Substitutions in a minibinder against a polyketide cyclase

The target was a polyketide cyclase from Actinomycetes, possibly a single domain of the full protein. Its site combined a largely nonpolar helical surface with neighbouring strands and more polar loops. The binding effects described here, like the structures behind them, came from computation rather than measurement.

Target sequence: MWTFEHSVETPAEPAAIWRLYTDVSRWPTWNNAVEQVRLNGPFTAGATGELTPTGQEPLPLRIADATENTGYVSETEIADTVTLRLVNTLTALPNGRTRITHRAELVGPAADHFGHSFGPALTAGIPRSVETLAALAERED

Starting binder, 85 residues: MKKKNKKLSEKELKKIQKEFAEVAAEFFKELYNTNPNLKDSPKLKKLAKKLEDLLDILEEYHPDDISESEMKIYKWFVKAAKKLQ

Modelled complex:
């Protein structure tokens, strides 16, 4: 399994960030790797939909786990070969701040090999996207 | 008798795969971190062309050295690069 993660700390409350996660139509406003997202129902575990990466065709999207104000896991399949899991978590800190952690995991039979070759390209947008998310949540908190 | 295509040595293949990975990372970093309204970026076009050239090399020599699933991933990245041209 190949992984990458990036964290930021923000004064925004977990609920402010959570509202941005669950409003999937707004994902492109903070995530330039995403052109469009649609869900076939509410943002909950088991929800399905489509995610269109920037410059790509739409991919099936699945929300594997979602815990209000705490985080979610999403899954997409790249080129019918590896699964990109996004594990995005919110940690309330003692000083009233929130740590936002976005973690990418490549899973599948050859994920370690493909991760060393393709992980950097697949995750190139994560640091800026989590920083933009934090800034957006602060303005709307 | 038709002459078989020359295979890449293991060292040559790894070098091409590493270059593809590096160029892809640079291409998508530039794509994801710039204004999406800059669709005619000379830098993106140059990187896209390089990805296409590297894929051509991989396709020419791939049959025994690169799995079908790995080739699908190279093609997936190049398809995105082609859409910007």
């Amino acid at each position: 399994m190949w992984t990458f993660e990036h964290s930021v700390e923000t004064p925004a409350e977990p609920a402010a960030i959570w509202r941005l996660y669950t409003d999937v139509s707004r994902w492109p406003t903070w995530n330039n790797a995403v052109e469009q997202v649609r869900l076939n129902g509410p943002f909950t575990a088991g929800a399905t939909g489509e995610l269109t990466p920037t410059g790509q065709e739409p991919l099936p999207l699945r929300i594997a786990d979602a815990t209000e104000n705490t985080g979610y896991v999403s899954e997409t399949e790249i080129a019918d070969t590896v699964t990109l899991r996004l594990v995005n978590t919110l940690t309330a800190l003692p000083n009233g701040r929130t740590r936002i952690t976005h973690r990418a995991e490549l899973v599948g039979p050859a994920a370690d090999h493909f991760g060393h070759s393709f992980g950097p390209a697949l995750t190139a947008g994560i640091p800026r996207s989590v920083e933009t998310l934090a800034a957006l949540a602060e303005r709307e908190d | 008798m038709k002459k078989k295509n020359k295979k890449l040595s293991e060292k040559e293949l790894k070098k091409i795969q590493k270059e593809f990975a590096e160029v892809a990372a640079e291409f998508f970093k530039e794509l994801y971190n710039t204004n999406p309204n800059l669709k005619d970026s000379p830098k993106l076009k140059k990187l896209a062309k390089k990805l296409e050239d590297l894929l051509d090399i991989l396709e020419e020599y791939h049959p025994d050295d690169i799995s079908e699933s790995e080739m699908k991933i190279y093609k997936w990245f190049v398809k995105a690069a082609k859409k910007l041209q």

The starting binder engaged the site through two helices. On helix 1, A21, A25 and F28 lay against target S117, P120 and A121, while Y32 and N33 reached target N32 and R128, respectively. On helix 3, I73, Y74, W76 and F77 covered a hydrophobic patch that included target I78, F114, F118 and L122, and A80 and K83 met the target's G55–E57 loop. This design was the first baseline. A script chose the substitutions, and each candidate was built on and compared with the best design so far.

I73->R, on helix 3, came out far behind in the prediction. Isoleucine had packed against target T81, F114 and F118, whereas arginine touched target A79 and F114. Binder W76 also lost target I78 and A79, and binder E70 lost target F114. A charge in this hydrophobic patch was probably costly to bury and disruptive to its neighbours.

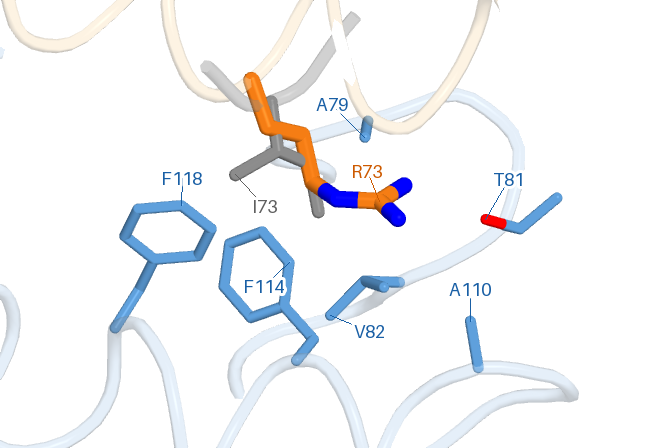
I73->R near target A79, T81, F114 and F118, with the old side chain in gray, the new one in orange and target residues in blue. Only one of the repeated predictions is pictured each time, with dashes for its possible hydrogen bonds; the discussion ignores those that don't recur across predictions.

E70->R ranked about level with the baseline. Glutamate had hydrogen-bonded to target H113 and touched target F114 and F118. Arginine stayed on F114 and bonded to target S117 instead. This helix 3 position seemed to accept a long polar side chain of either charge.

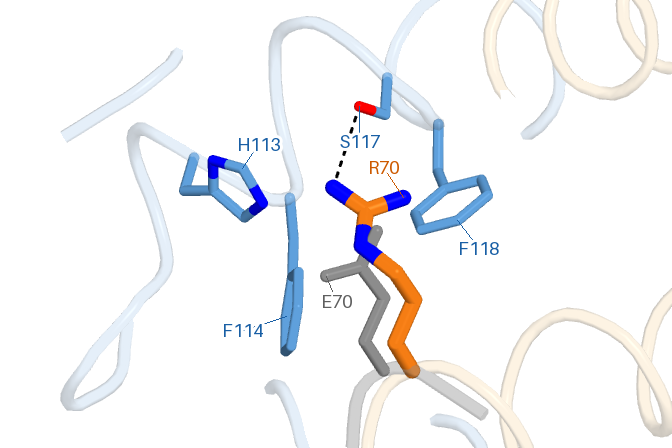
E70->R with target H113, F114, S117 and F118.

S69->E left the prediction essentially unchanged. Serine and glutamate both rested on target T81, so the added length and charge found no new partner from this part of helix 3.

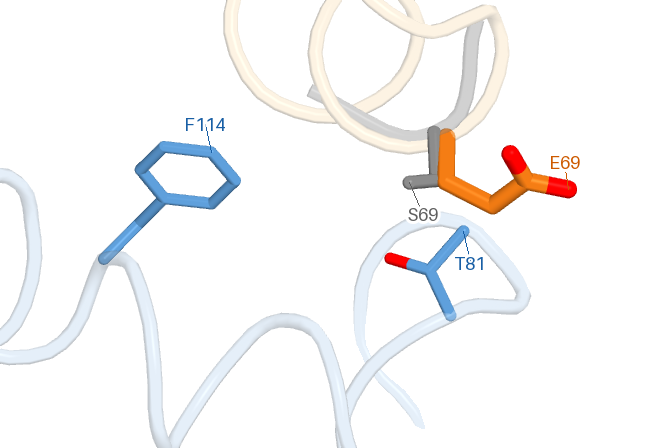
S69->E beside target T81 and F114.

The candidate with A80->R ranked worse. Arginine, late in helix 3, touched target Q56 as alanine had, and formed no salt bridge with nearby target E57. Binder N33 lost its packing on target R128. A long, charged side chain may have been a burden beside this loop, though the contacts showed no clear cause.

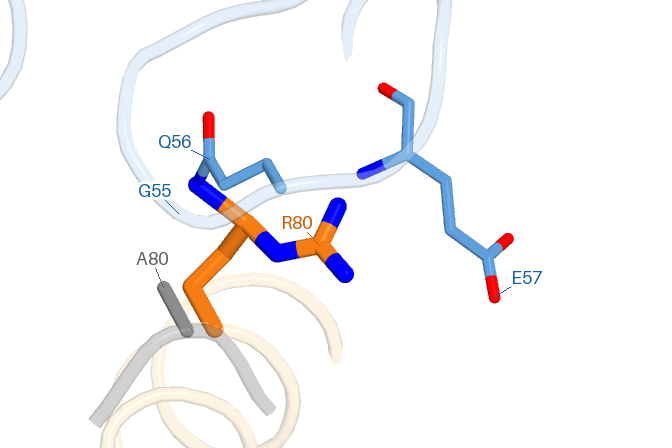
A80->R with target G55, Q56 and E57.

F20->R, on helix 1, made little difference to the ranking. Phenylalanine had only grazed target F118, and arginine had no lasting contact. The binder shifted: F28 gained target S117 and F118, and L31 gained target A121, while A21 and A25 lost their packing and Y32 its hydrogen bond. Those gains and losses may have cancelled.

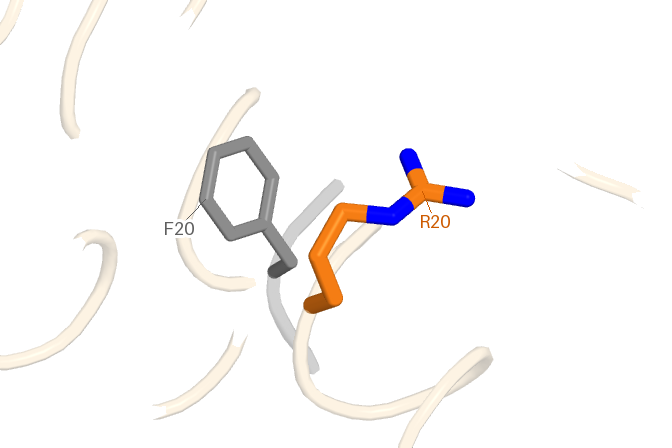
F20->R, with the old binder overlaid on the new pose and no target residue near enough to draw.

F77->L came out ahead in the prediction and became the baseline. The helix 3 phenylalanine had touched target F118, A121 and L122, while leucine kept only F118. The shorter list of contacts did not explain the gain. One possibility was that a smaller, still hydrophobic side chain fitted more comfortably against the target helix.

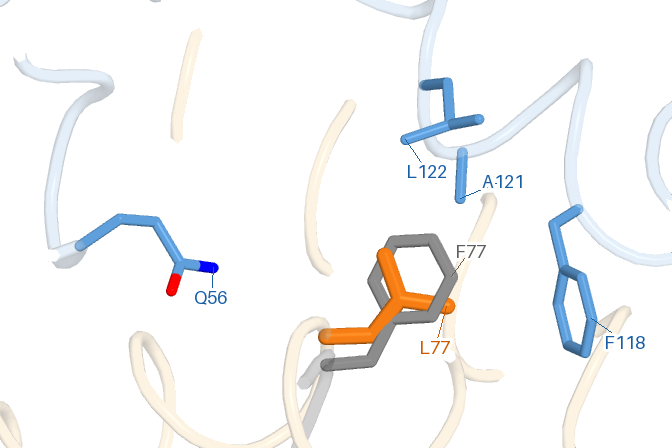
F77->L among target Q56, F118, A121 and L122.

With N33->D, the ranking stayed about the same. Both side chains lay against target R128 from helix 1. Aspartate can pair with arginine, but no salt bridge appeared in the model.

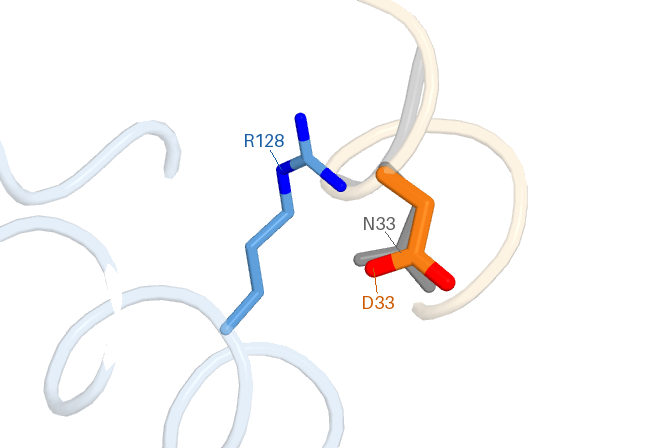
N33->D next to target R128.

L31->V and K83->P together ranked worse. Leucine on helix 1 had brushed target T54 and lysine on helix 3 had packed on target G55, but neither replacement held a contact. Binder I73 did gain target V82. Valine and proline both suit helices less well than the residues they replaced, so either could have contributed.

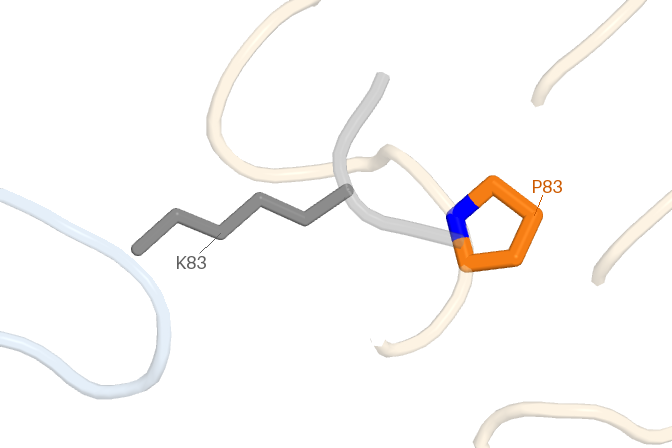
K83->P, with the old binder overlaid on the new pose and no target residue within drawing range.

Y32->F came out even with the baseline. Phenylalanine preserved this helix 1 residue's packing on target N32, A33, A124 and G125, along with the backbone hydrogen bond to N32. The tyrosine hydroxyl therefore appeared dispensable.

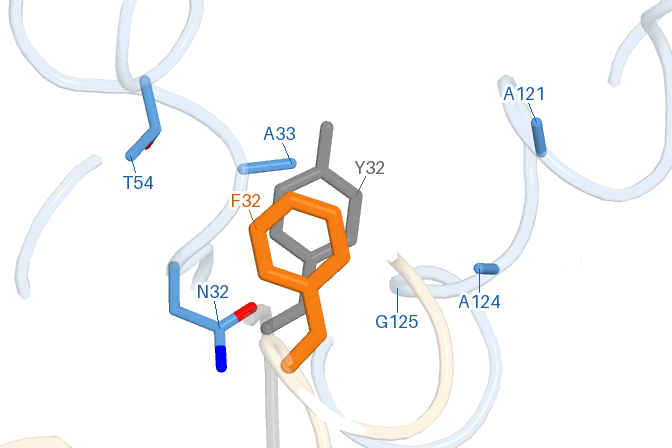
Y32->F with target N32, A33, A124 and G125.

I73->M also produced no real change in rank. In this baseline isoleucine touched target F114 and F118, and methionine added target I78, A79 and L122. The wider reach brought no predicted benefit, perhaps because a flexible side chain costs more to hold in place. Set beside the arginine result, it suggested that nonpolar character mattered more here than exact shape.

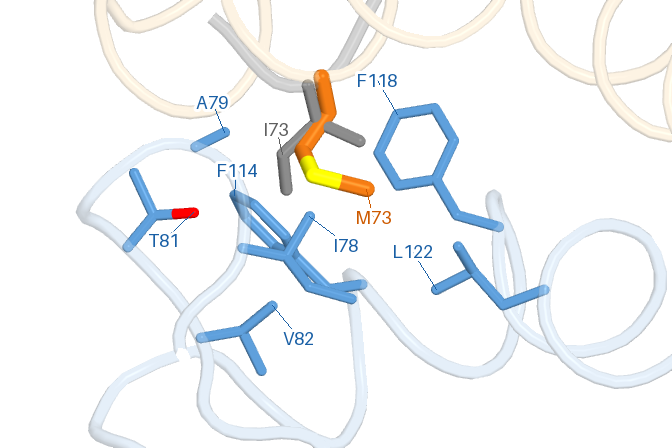
I73->M among target I78, A79, F114, F118 and L122.

A24->V, on helix 1, fell behind in the prediction. Alanine had scarcely reached target A121, and valine packed against it. Despite the firmer contact, the branched side chain may have crowded the two helices or made the binder's own helix less stable.

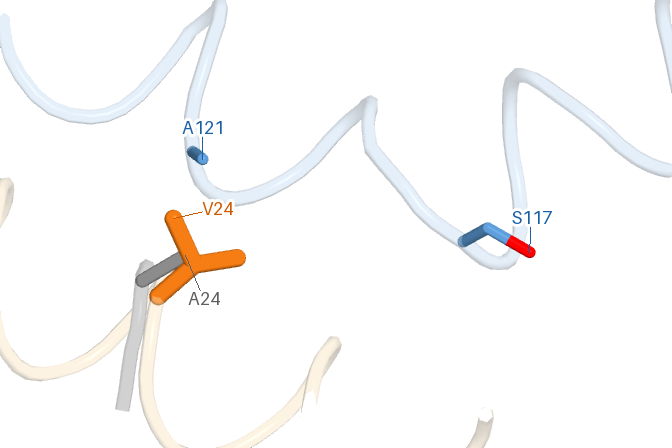
A24->V facing target S117 and A121.

The pair N33->Q and L77->F ranked worse. Glutamine exchanged packing on target R128 for a backbone hydrogen bond to it. Phenylalanine restored contacts with target A121 and L122 alongside F118, while binder E70 lost target F118. The result agreed with the earlier preference for leucine at binder position 77, although a contribution from glutamine could not be excluded.

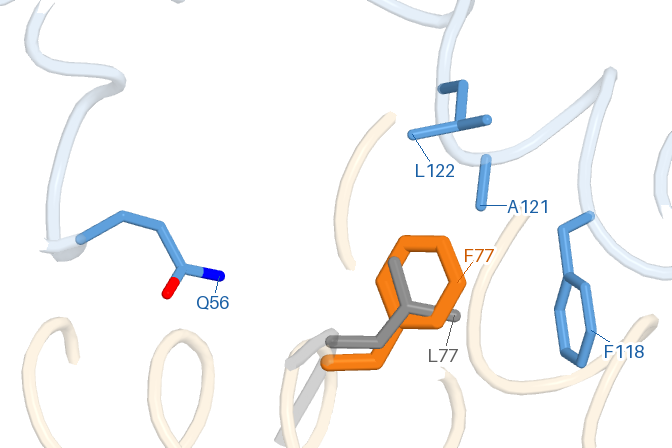
L77->F with target Q56, F118, A121 and L122.

L77->S came out behind the baseline. Where leucine had packed on target F118, serine only skimmed it and target Q56. Binder E70 lost F118 too, while binder K72 gained target T81. Serine was probably too small and polar to cover the patch, making leucine the best fit of the three residues tried there.

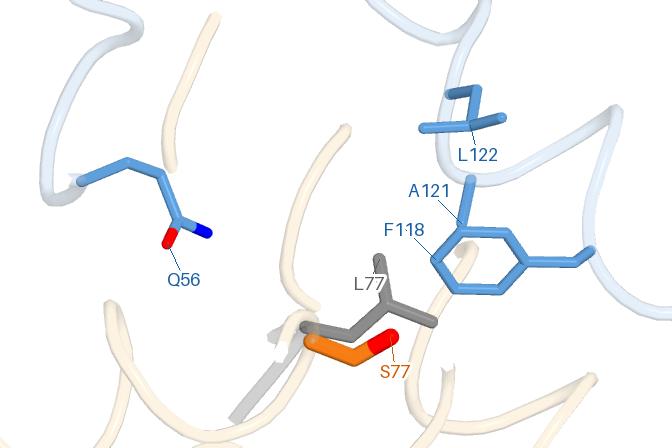
L77->S near target Q56, F118, A121 and L122.

Combining A24->W with K83->V ranked far worse. Tryptophan replaced alanine's faint contact with packing on target F118, A121 and L122, and valine touched target E57 where lysine had touched G55. The pose moved. Binder A21, F28 and W76 gained target F118, L122 and L59, respectively, while binder A25, Y32 and E70 lost target P120, A124 and F114. Bulk at binder position 24 may have displaced helix 1, in keeping with A24->V, but the two effects were not separated.

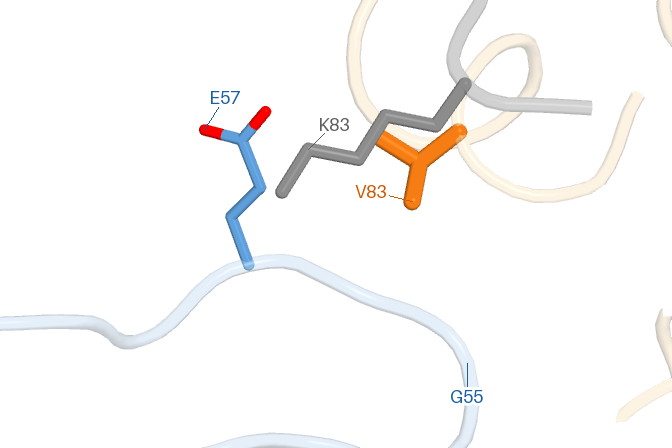
K83->V with target G55 and E57, the old binder overlaid on the new pose.

K72->E with K83->F, both on helix 3, came out behind. Lysine at position 72 had lightly touched target A79 and T81, and glutamate grazed only A79. Phenylalanine kept the contact with target G55. Binder I73 traded target F114 for V82, and binder E70 lost its hydrogen bond and packing with target H113. An aromatic ring may have been poorly suited to the polar loop, but the charge reversal could equally have mattered.

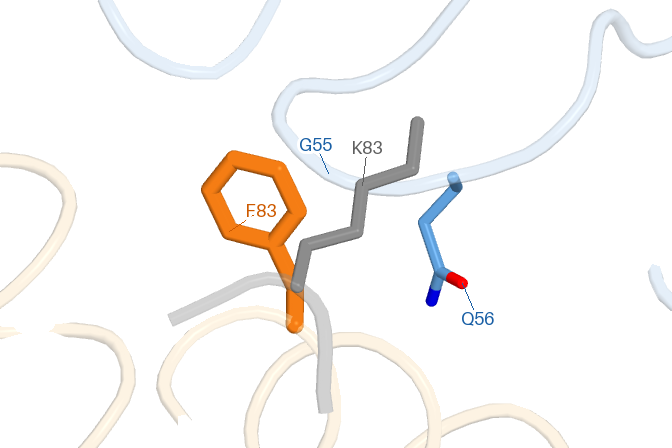
K83->F beside target G55 and Q56.

L31->Y neither raised nor lowered the ranking appreciably. Tyrosine turned leucine's glancing touch on target T54 into packing. This helix 1 position seemed to have room for a ring but little to gain from one.

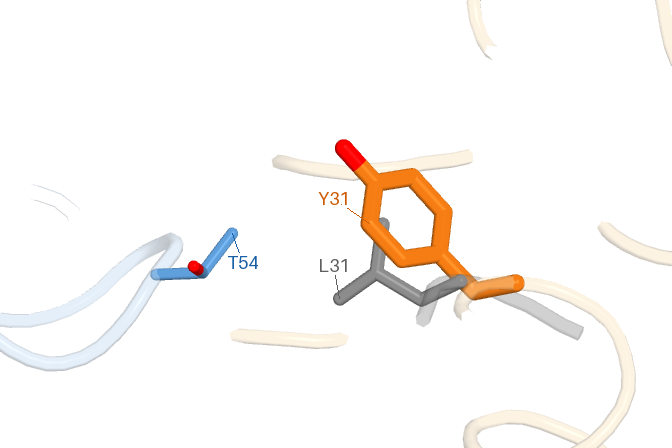
L31->Y next to target T54.

F28->H and A80->P together ranked better and were carried into the baseline. Histidine kept phenylalanine's contact with target A121, using a smaller, more polar ring. Alanine had touched target G55, and proline packed on both G55 and Q56. Binder K79 gained a salt bridge with target E57, and binder K83 a hydrogen bond to the target G55 backbone, while binder E70 lost target H113 and binder I73 lost target F114. Proline may have reshaped the end of helix 3 to suit the loop, but neither substitution was tested alone.

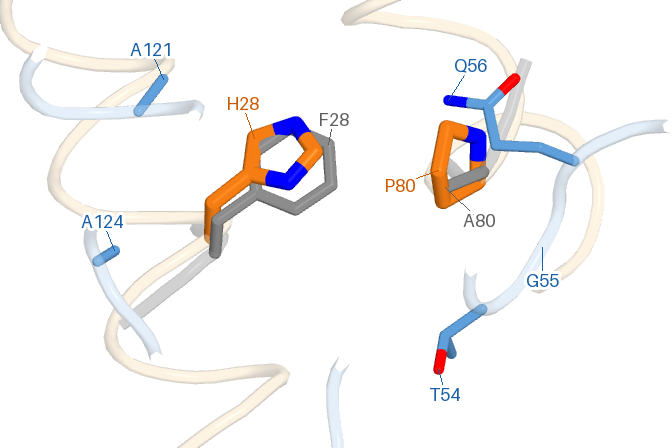
F28->H and A80->P with target T54, G55, Q56, A121 and A124.

S69->E, repeated on the new baseline, again came out level in the prediction. Glutamate simply kept serine's contact with target T81, suggesting once more that this position was tolerant.

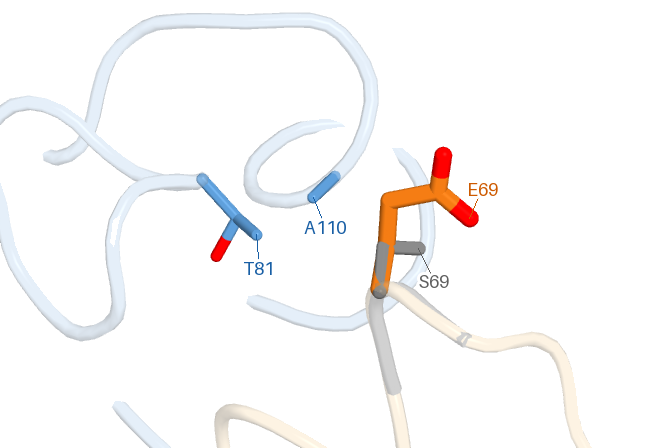
S69->E with target T81 and A110.

The best design overall carried F28->H, F77->L and A80->P. It ranked better than the start and had a confidently predicted interface, in which binder L77 touched target A121 and L122 as well as F118.

Final binder: MKKKNKKLSEKELKKIQKEFAEVAAEFHKELYNTNPNLKDSPKLKKLAKKLEDLLDILEEYHPDDISESEMKIYKWLVKPAKKLQ

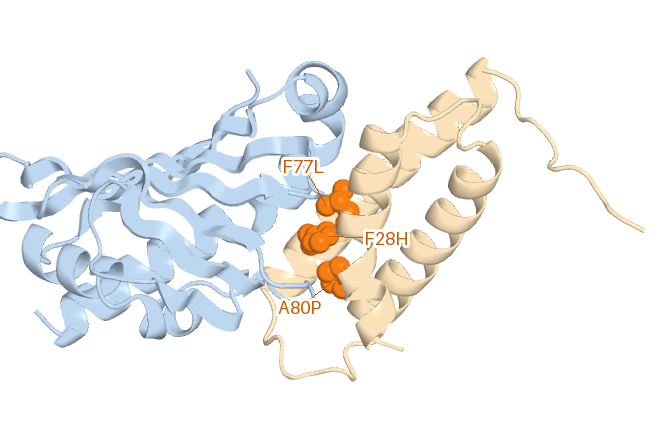
The whole final complex, with the target in pale blue, the binder in pale orange and side chains that differ from the start as orange spheres.

The predictions favored a binder that covered target F118 and its neighbours with medium-sized hydrophobic side chains: isoleucine or methionine at position 73, and leucine at 77. Binder W76 spanned target P53, Q56, I78, A79 and L122 and looked central, although it was never varied. On helix 1, alanines at 21, 24 and 25 faced the target helix, and either tyrosine or phenylalanine served at 32. The best model paired H28 with P80, and its K79 and K83 made polar contacts with the target's G55–E57 loop. Binder positions 33, 69 and 70 each tolerated an alternative polar residue.

The predictions disfavored arginine at binder position 73 most strongly among single substitutions, and also arginine at 80, serine or phenylalanine at 77, and added bulk at 24. Every candidate that replaced binder K83 ranked worse, though each carried another substitution. Extra contacts alone were a poor guide, and the models appeared to reward side chains whose size and polarity matched the surface beneath them.